Engineer: The target is the UPF0235 protein DTL42_04185 from Pirellulaceae: MNVNVQPHPLGCVLEIKAQPGARKTELRGLQAGSLKVCVTEVAEKGKANKAIVNFLRKTWKLRGSQLEILSGETSSQKKLLIRNVSPEALVELLIASGVTES

The starting binder is a nanobody: QVQLVETGGGLVQPGGSLRLSCTASGYAISDASSNWVRQAPGKGLEWLSGIFRYSGKIYYVDSVKGRFTISRDNAKNTLYLQMNSLQPDDTAVYFCARLGGSGYTYNLLDYWGQGTQVTVSS

This is the structural model for those sequences.
């Protein structure tokens, strides 16, 4: 399957599909080019957004300032900026996170 | 044409070691990111390790860190996985796979070997 990763002057932009209020925090593969991200926090006052950023930061072992939601703050479909990571390097991190295909 | 061929699998006792090889043809192995992935009976694919061209790094999944070592020999166009301290849970078909992708849409792993069986059993 394919993932949408766009170059950006500061790094790259990843399309994600968020699922707040899930039973557990995890990556759930790809859907229509977006990375599915589940968090247990509810979609309320930015709680889910903070959880998503924190989860991905820890998963990819990035610094806190490297991740920023660029668009879709109130939508399940979001664009995430990853600073100082090229599109290709991000795809490598996705593979290392267990987002594999056959 | 691009091909990947795994060898080196077999039957081994718990605590034993094996070295898997993956010979690439149709491209230079140093020009792409290379990965080891396994599939245990009745389970999904589990990525294990990669030598990553774009980040310049080697990564391991936590469950094999310290036991497995990925390496490659560019002159032989071959990727290796040295597996030590093998346990029954490591029983699986082991695949090597190449990172794909272009433009804005990336295939995560575009070419795969046919796999080699590793069985850890007393």
């Amino acid at each position: 399957m394919n993932v949408n990763v766009q170059p950006h002057p500061l790094g790259c932009v990843l399309e994600i599909k968020a699922q707040p209020g899930a039973r557990k925090t995890e990556l759930r593969g790809l859907q229509a080019g977006s990375l599915k991200v589940c968090v247990t926090e509810v979609a309320e006052k930015g709680k889910a957004n903070k959880a998503i950023v924190n989860f991905l930061r820890k998963t990819w072992k990035l610094r806190g300032s490297q991740l920023e939601i660029l668009s879709g703050e109130t939508s399940s479909q979001k664009k995430l900026l990853i600073r100082n990571v090229s599109p290709e390097a991000l795809v490598e991190l996705l593979i290392a996170s267990g987002v594999t295909e056959s | 044409q691009v091909q990947l061929v795994e060898t080196g699998g077999g039957l081994v006792q718990p605590g034993g070691s094996l070295r898997l090889s993956c010979t690439a043809s149709g491209y230079a192995i140093s020009d792409a990111s290379s990965n080891w992935v396994r599939q245990a009976p009745g389970k999904g694919l589990e990525w294990l390790s990669g030598i990553f061209r774009y980040s310049g790094k080697i990564y391991y999944v936590d469950s094999v860190k310290g036991r497995f070592t990925i390496s490659r020999d560019n002159a032989k166009n071959t990727l290796y996985l040295q597996m030590n301290s093998l346990q029954p849970d490591d029983t699986a078909v082991y695949f090597c796979a190449r990172l794909g992708g272009s433009g804005y849409t990336y295939n995560l792993l575009d070419y795969w070997g046919q796999g080699t069986q590793v069985t850890v059993s007393s």

Where does it sit?

Analyst: On the target helix around Glu92 and both ends of the target chain. The structures are computed, so every effect on binding is a prediction rather than a measurement. Numbering is sequential along each chain.

Binder Ser33 in CDR1 and Arg53, Tyr54 and Ser55 in CDR2 hydrogen-bond to Glu92. Framework Trp47 rests against target Ile95, Ala96 and Thr100, while CDR3 spans the helix and the N-terminal stretch.

Engineer: What is the expected affinity change for the binder substitutions Phe52Trp and Leu109Trp together?

Analyst: A large decrease. Phe52 in CDR2 lies against target Glu92 and Ala96, and Leu109 in CDR3 against Ile95 and Thr100. The variant has no reliable modelled placement. Either tryptophan may be too bulky, but their effects cannot be separated.

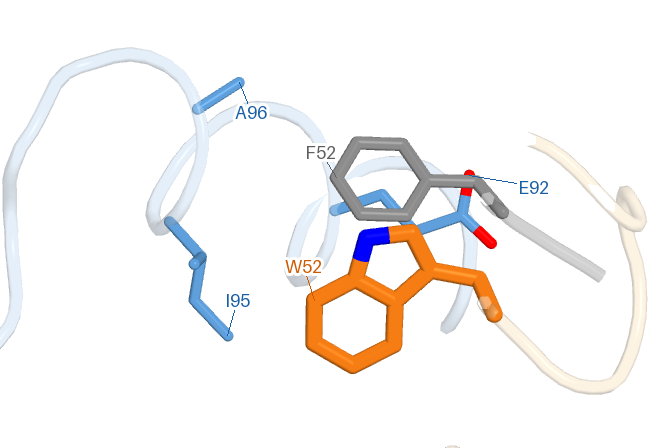
Phe52Trp, with the old side chain gray, the new one orange, and target Glu92, Ile95 and Ala96 blue. The close-ups each come from a single predicted structure, whose polar contacts are dashed; the text counts only contacts that most of the models share.

Engineer: I need a binder at least as good as the starting one. Does Tyr104Gly clear that bar?

Analyst: Yes, it is predicted to roughly match it. This CDR3 residue loses its packing against target Gln6 and Pro7 but keeps its backbone hydrogen bond with Val5, which needs no side chain. Without a gain, the original remains the working design.

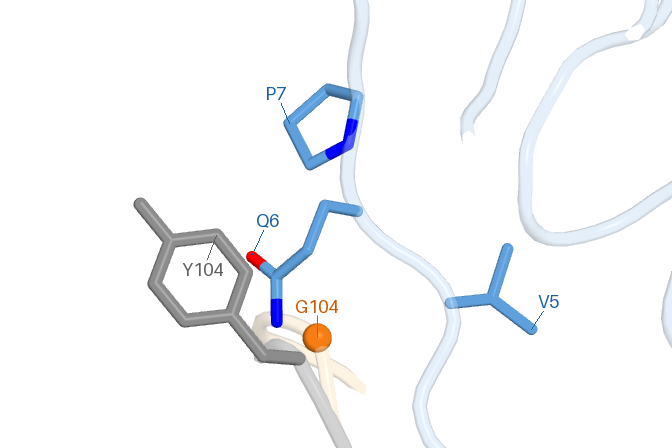
Tyr104Gly beside target Val5, Gln6 and Pro7.

Engineer: If Tyr54Asn and Asn107His went in, would the complex be more or less stable?

Analyst: Much less stable, by prediction. Tyr54 contacts target Glu88 and Glu92, while the backbone of Asn107 in CDR3 hydrogen-bonds to target Asn2. No dependable arrangement emerges for the variant, and this round alone cannot apportion blame.

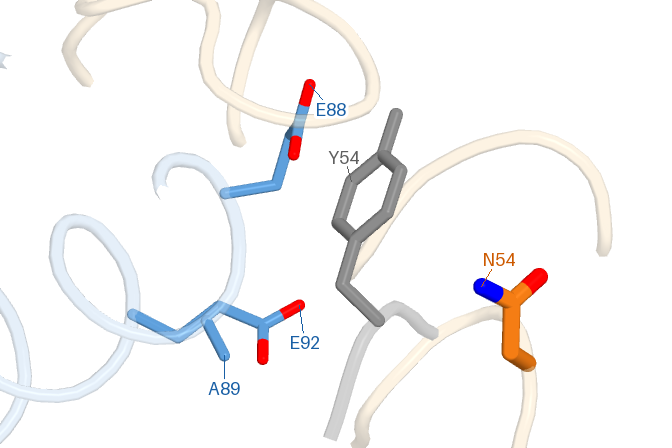
Tyr54Asn overlaid on the earlier pose, with target Glu88, Ala89 and Glu92.

Engineer: Hypothetically, would Tyr54Lys with Leu108Arg make binding worse or better?

Analyst: Far worse, as modelled, with no trustworthy new contacts. Besides removing the ring at 54, the pair puts a charge where CDR3's Leu108 meets target Leu30, Ile95 and Val99. That hydrophobic patch probably suits arginine poorly, though either substitution could be responsible.

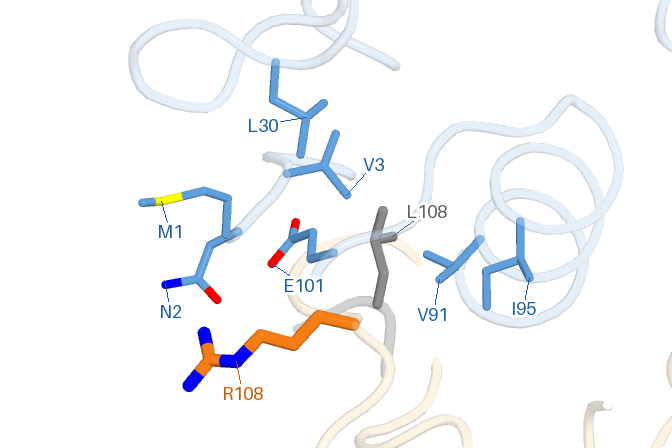
Leu108Arg overlaid on the earlier pose, near target Val3, Leu30, Ile95 and Glu101.

Engineer: What affinity change is expected from Ser55Asp?

Analyst: A large decrease. Ser55 hydrogen-bonds to target Glu92 through both backbone and side chain. The variant's placement is uncertain, but aspartate would plausibly repel the glutamate that the hydroxyl was holding.

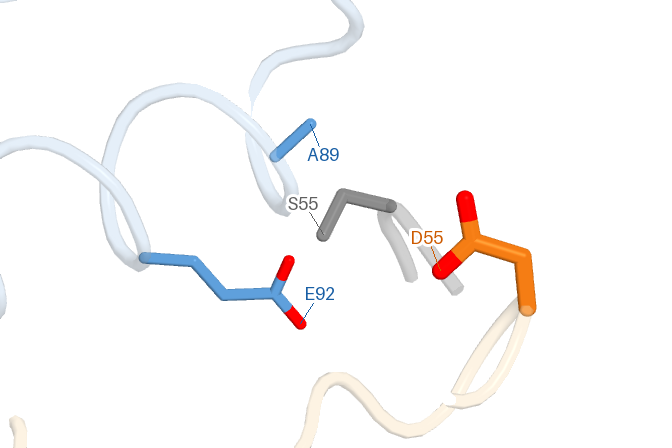
Ser55Asp overlaid on the earlier pose, with target Ala89 and Glu92.

Engineer: Does Tyr54Asn alone at least match the working design?

Analyst: No, its predicted binding falls far short, with no convincing fit. So this substitution is damaging even without Asn107His. Asparagine probably cannot replace the broad ring lying against target Glu88 and Glu92.

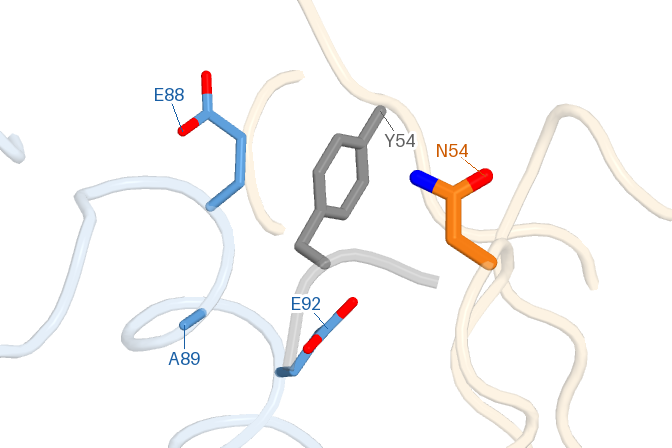
Tyr54Asn alone, overlaid on the earlier pose beside target Glu88, Ala89 and Glu92.

Engineer: With Leu99Tyr and Tyr104Phe, would the complex be more or less stable?

Analyst: Much less stable in the prediction, which leaves the new contacts unresolved. Leu99 in CDR3 nestles against target Val91, Glu92 and Ile95, where tyrosine may not fit. Since position 104 tolerates glycine, Leu99Tyr is the likelier cause, though it is not isolated.

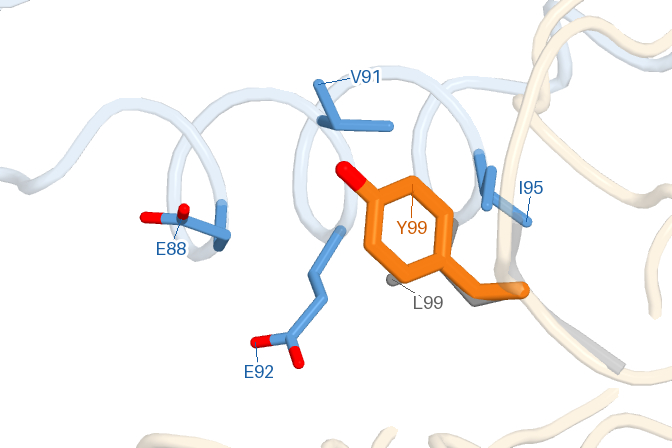
Leu99Tyr overlaid on the earlier pose, with target Glu88, Val91, Glu92 and Ile95.

Engineer: Would Ser55Thr with Gly101Phe make binding worse or better?

Analyst: Better, by prediction. Thr55 keeps both hydrogen bonds to target Glu92 and, with its extra methyl group, reaches Ala89 and Leu93. In CDR3, where Gly101 has no stable contact, phenylalanine covers target Glu88 and Val91.

Binder Tyr54 also gains target Ala89, while Phe52 loses Ala96, and binder Thr105 and Tyr106 lose hydrogen bonds to Asn4 and Glu88 respectively. The added packing seems to outweigh those losses, though neither substitution can take sole credit. Both enter the working design.

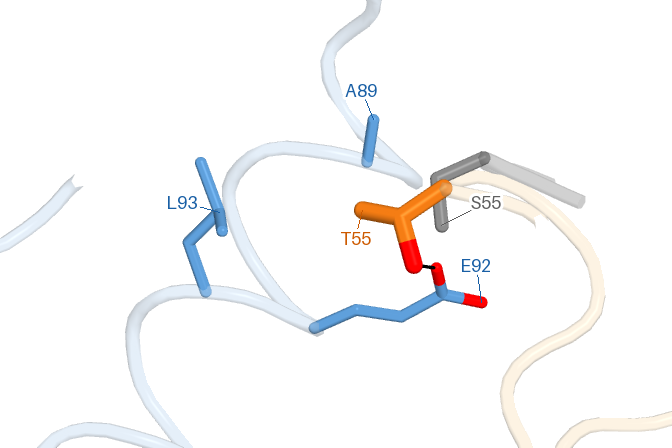
Ser55Thr beside target Ala89, Glu92 and Leu93.

Engineer: From there, what is the expected affinity change for Leu109Thr?

Analyst: A decrease. Leu109 now only grazes target Ile95 and Thr100, and threonine holds neither. Binder Trp47 also loses target Ala96, and Tyr59 in CDR2 loses Leu93, suggesting that the leucine supports packing beyond its own.

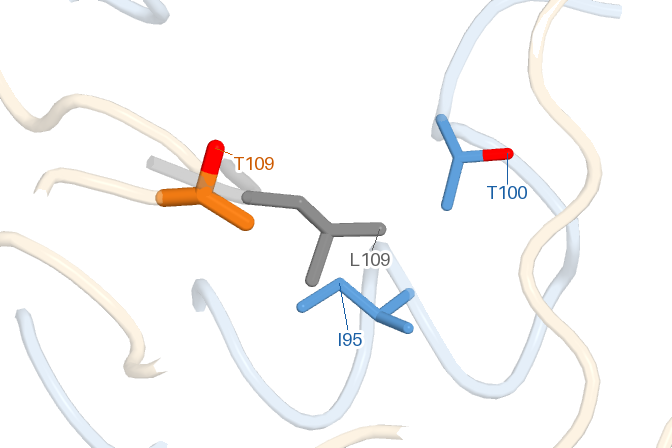
Leu109Thr with target Ile95 and Thr100.

Engineer: Does Thr55Trp clear the bar set by the working design?

Analyst: No, it is predicted to fall far short. Tryptophan reaches target Val85 and hydrogen-bonds to the Ala89 backbone, but gives up the side-chain bond to Glu92. Binder Phe52 regains Ala96, while Tyr59 loses Leu93 and Leu99 loses Glu92. Extra surface apparently cannot replace a small hydroxyl-bearing residue here.

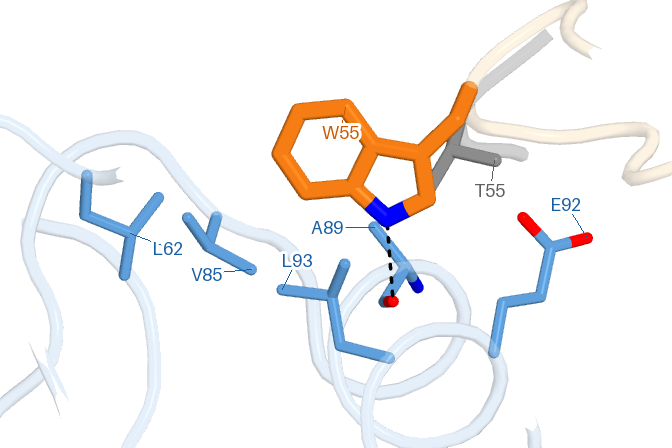
Thr55Trp among target Leu62, Val85, Ala89, Glu92 and Leu93.

Engineer: If Arg53Trp and Tyr54Gly went in, would the complex be more or less stable?

Analyst: Much less stable, as computed, with no credible placement. Both original residues hold target Glu92 through their backbones. Glycine removes the ring against Glu88, Ala89 and Glu92 and may loosen the loop, but the tryptophan's share is unknown.

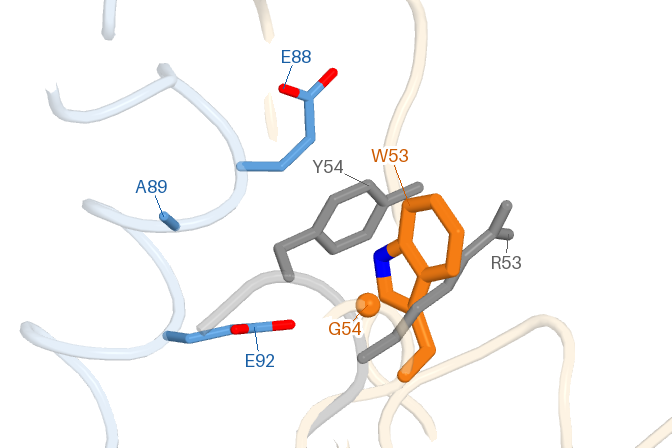
Arg53Trp and Tyr54Gly overlaid on the earlier pose, with target Glu88, Ala89 and Glu92.

Engineer: Would Tyr54Lys by itself make binding worse or better?

Analyst: Far worse, the prediction says, and no clear binding arrangement remains. Lysine might seem a natural partner for target Glu88 and Glu92. Taken with the asparagine result, however, this suggests that the ring's flat packing surface matters more than complementary charge.

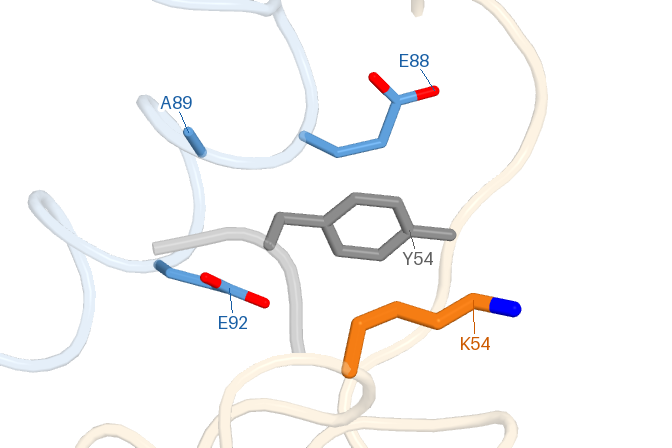
Tyr54Lys overlaid on the earlier pose, with target Glu88, Ala89 and Glu92.

Engineer: What is the expected affinity change for Phe52Tyr?

Analyst: A large decrease. Phe52 now touches target Glu92 and Ile95. Tyrosine keeps only Glu92, and binder Tyr106 loses its packing against Glu88. The added hydroxyl may be hard to accommodate in a snug, partly hydrophobic spot.

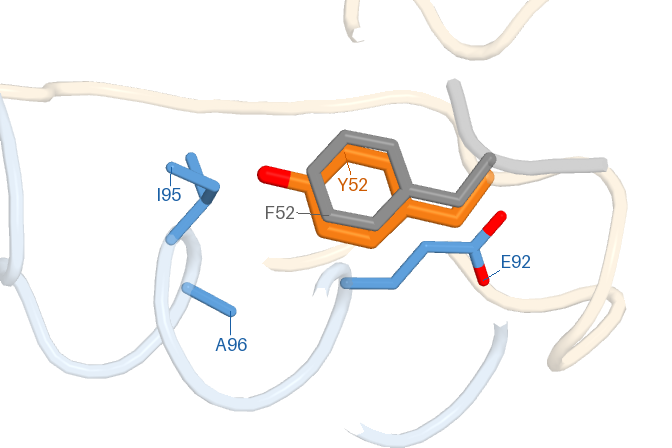
Phe52Tyr beside target Glu92, Ile95 and Ala96.

Engineer: Is Ser33Tyr at least as good as the working design?

Analyst: No, its modelled binding falls far short, and its position on the target is unclear. Ser33 hydrogen-bonds to target Glu92. Tyrosine also has a hydroxyl, but its ring probably carries it too far out and crowds the site.

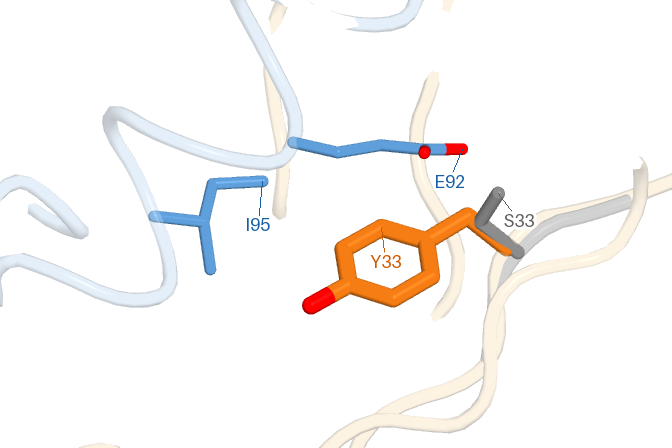
Ser33Tyr overlaid on the earlier pose, with target Glu92 and Ile95.

Engineer: Would Asn107Arg with Leu109Ile leave the complex more or less stable?

Analyst: Less stable, by prediction. Either residue at 107 merely brushes target Met1 and Asn2, while isoleucine loses leucine's light contact with Ile95 and Thr100. Binder Trp47, Tyr59 and Leu99 lose target Ala96, Leu93 and Glu92 respectively. The resemblance to Leu109Thr points toward position 109 without proving it.

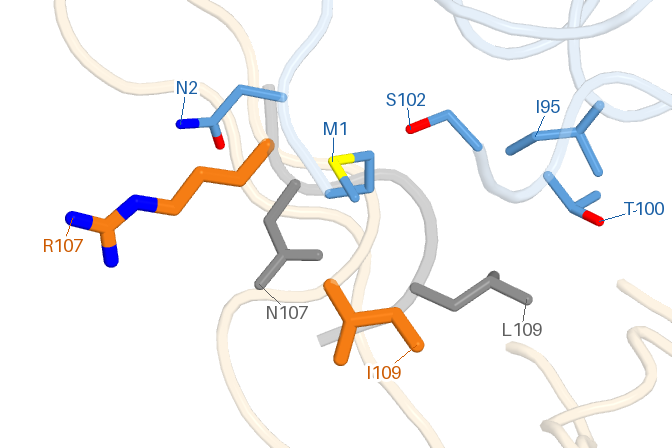
Asn107Arg and Leu109Ile with target Met1, Asn2, Ile95 and Thr100.

Engineer: Hypothetically, would Leu109Gln make binding worse or better?

Analyst: Far worse, as modelled. Glutamine makes no lasting target contact, and binder Trp47, Tyr59 and Leu99 suffer the same losses as in the previous round. Leucine's shape and hydrophobicity may both matter, though the contacts do not explain why this drop is larger.

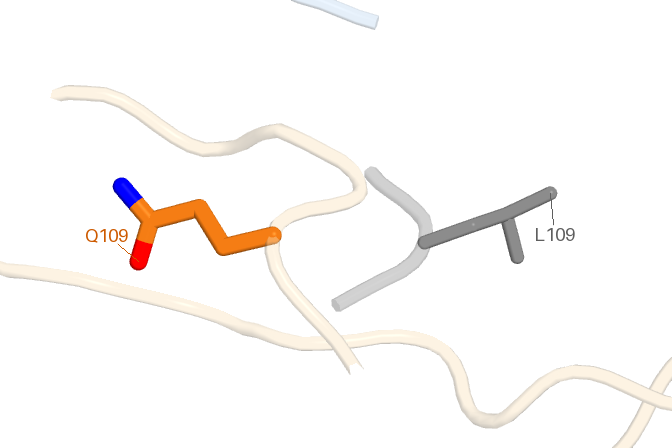
Leu109Gln, with the old binder overlaid on the new pose and no target residue close enough to draw.

Engineer: What affinity change is expected from Tyr104Gly in the current working design?

Analyst: A large increase, so it is carried forward. Tyr104 here touches only target Pro7, and glycine has no persistent contact. Elsewhere, binder Phe52 gains target Ala96, Leu108 gains Glu101 and Leu109 gains Ile95, while Tyr106 loses Val91 and Leu108 loses Ile95.

Glycine may let CDR3 settle differently, but these exchanges do not clearly explain the size of the gain. The same substitution is neutral in the starting binder, so its value appears to depend on the surrounding sequence.

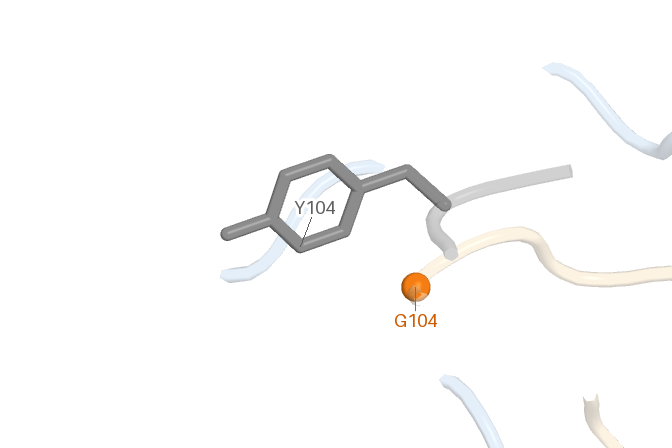
Tyr104Gly, with the old binder overlaid on the new pose and no target residue close enough to draw.

Engineer: Which design comes out best overall?

Analyst: The one carrying Ser55Thr, Gly101Phe and Tyr104Gly. Its interface is confidently modelled, and it is predicted to bind far better than the start: QVQLVETGGGLVQPGGSLRLSCTASGYAISDASSNWVRQAPGKGLEWLSGIFRYTGKIYYVDSVKGRFTISRDNAKNTLYLQMNSLQPDDTAVYFCARLGFSGGTYNLLDYWGQGTQVTVSS

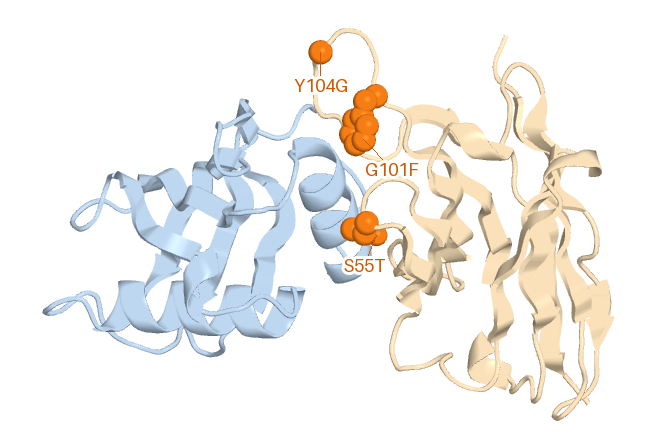
The final complex, with the target pale blue, the binder pale orange, and Ser55Thr, Gly101Phe and Tyr104Gly as orange spheres.

Engineer: What does this target want from a binder?

Analyst: The predictions favor surrounding target Glu92 with hydrogen bonds, from small hydroxyl side chains at binder positions 33 and 55 and the backbone of 53 through 55. Around that centre, they favor aromatic and hydrophobic packing along the helix from binder Trp47, Phe52, Tyr54, Tyr59, Leu99, Phe101 and Leu109. Binder Tyr106 pairs its backbone with target Val3, and Leu108 covers the patch around target Leu30 and Val99. Glycine is favored at 104 once Thr55 and Phe101 are present.

They argue against an acidic or bulky residue at 55, tyrosine at 33 or 52, trading the ring at 54 for a polar or charged side chain, and polar replacements for Leu109. Tyrosine at 99 and arginine at 108 also look risky, although that evidence comes only from paired substitutions.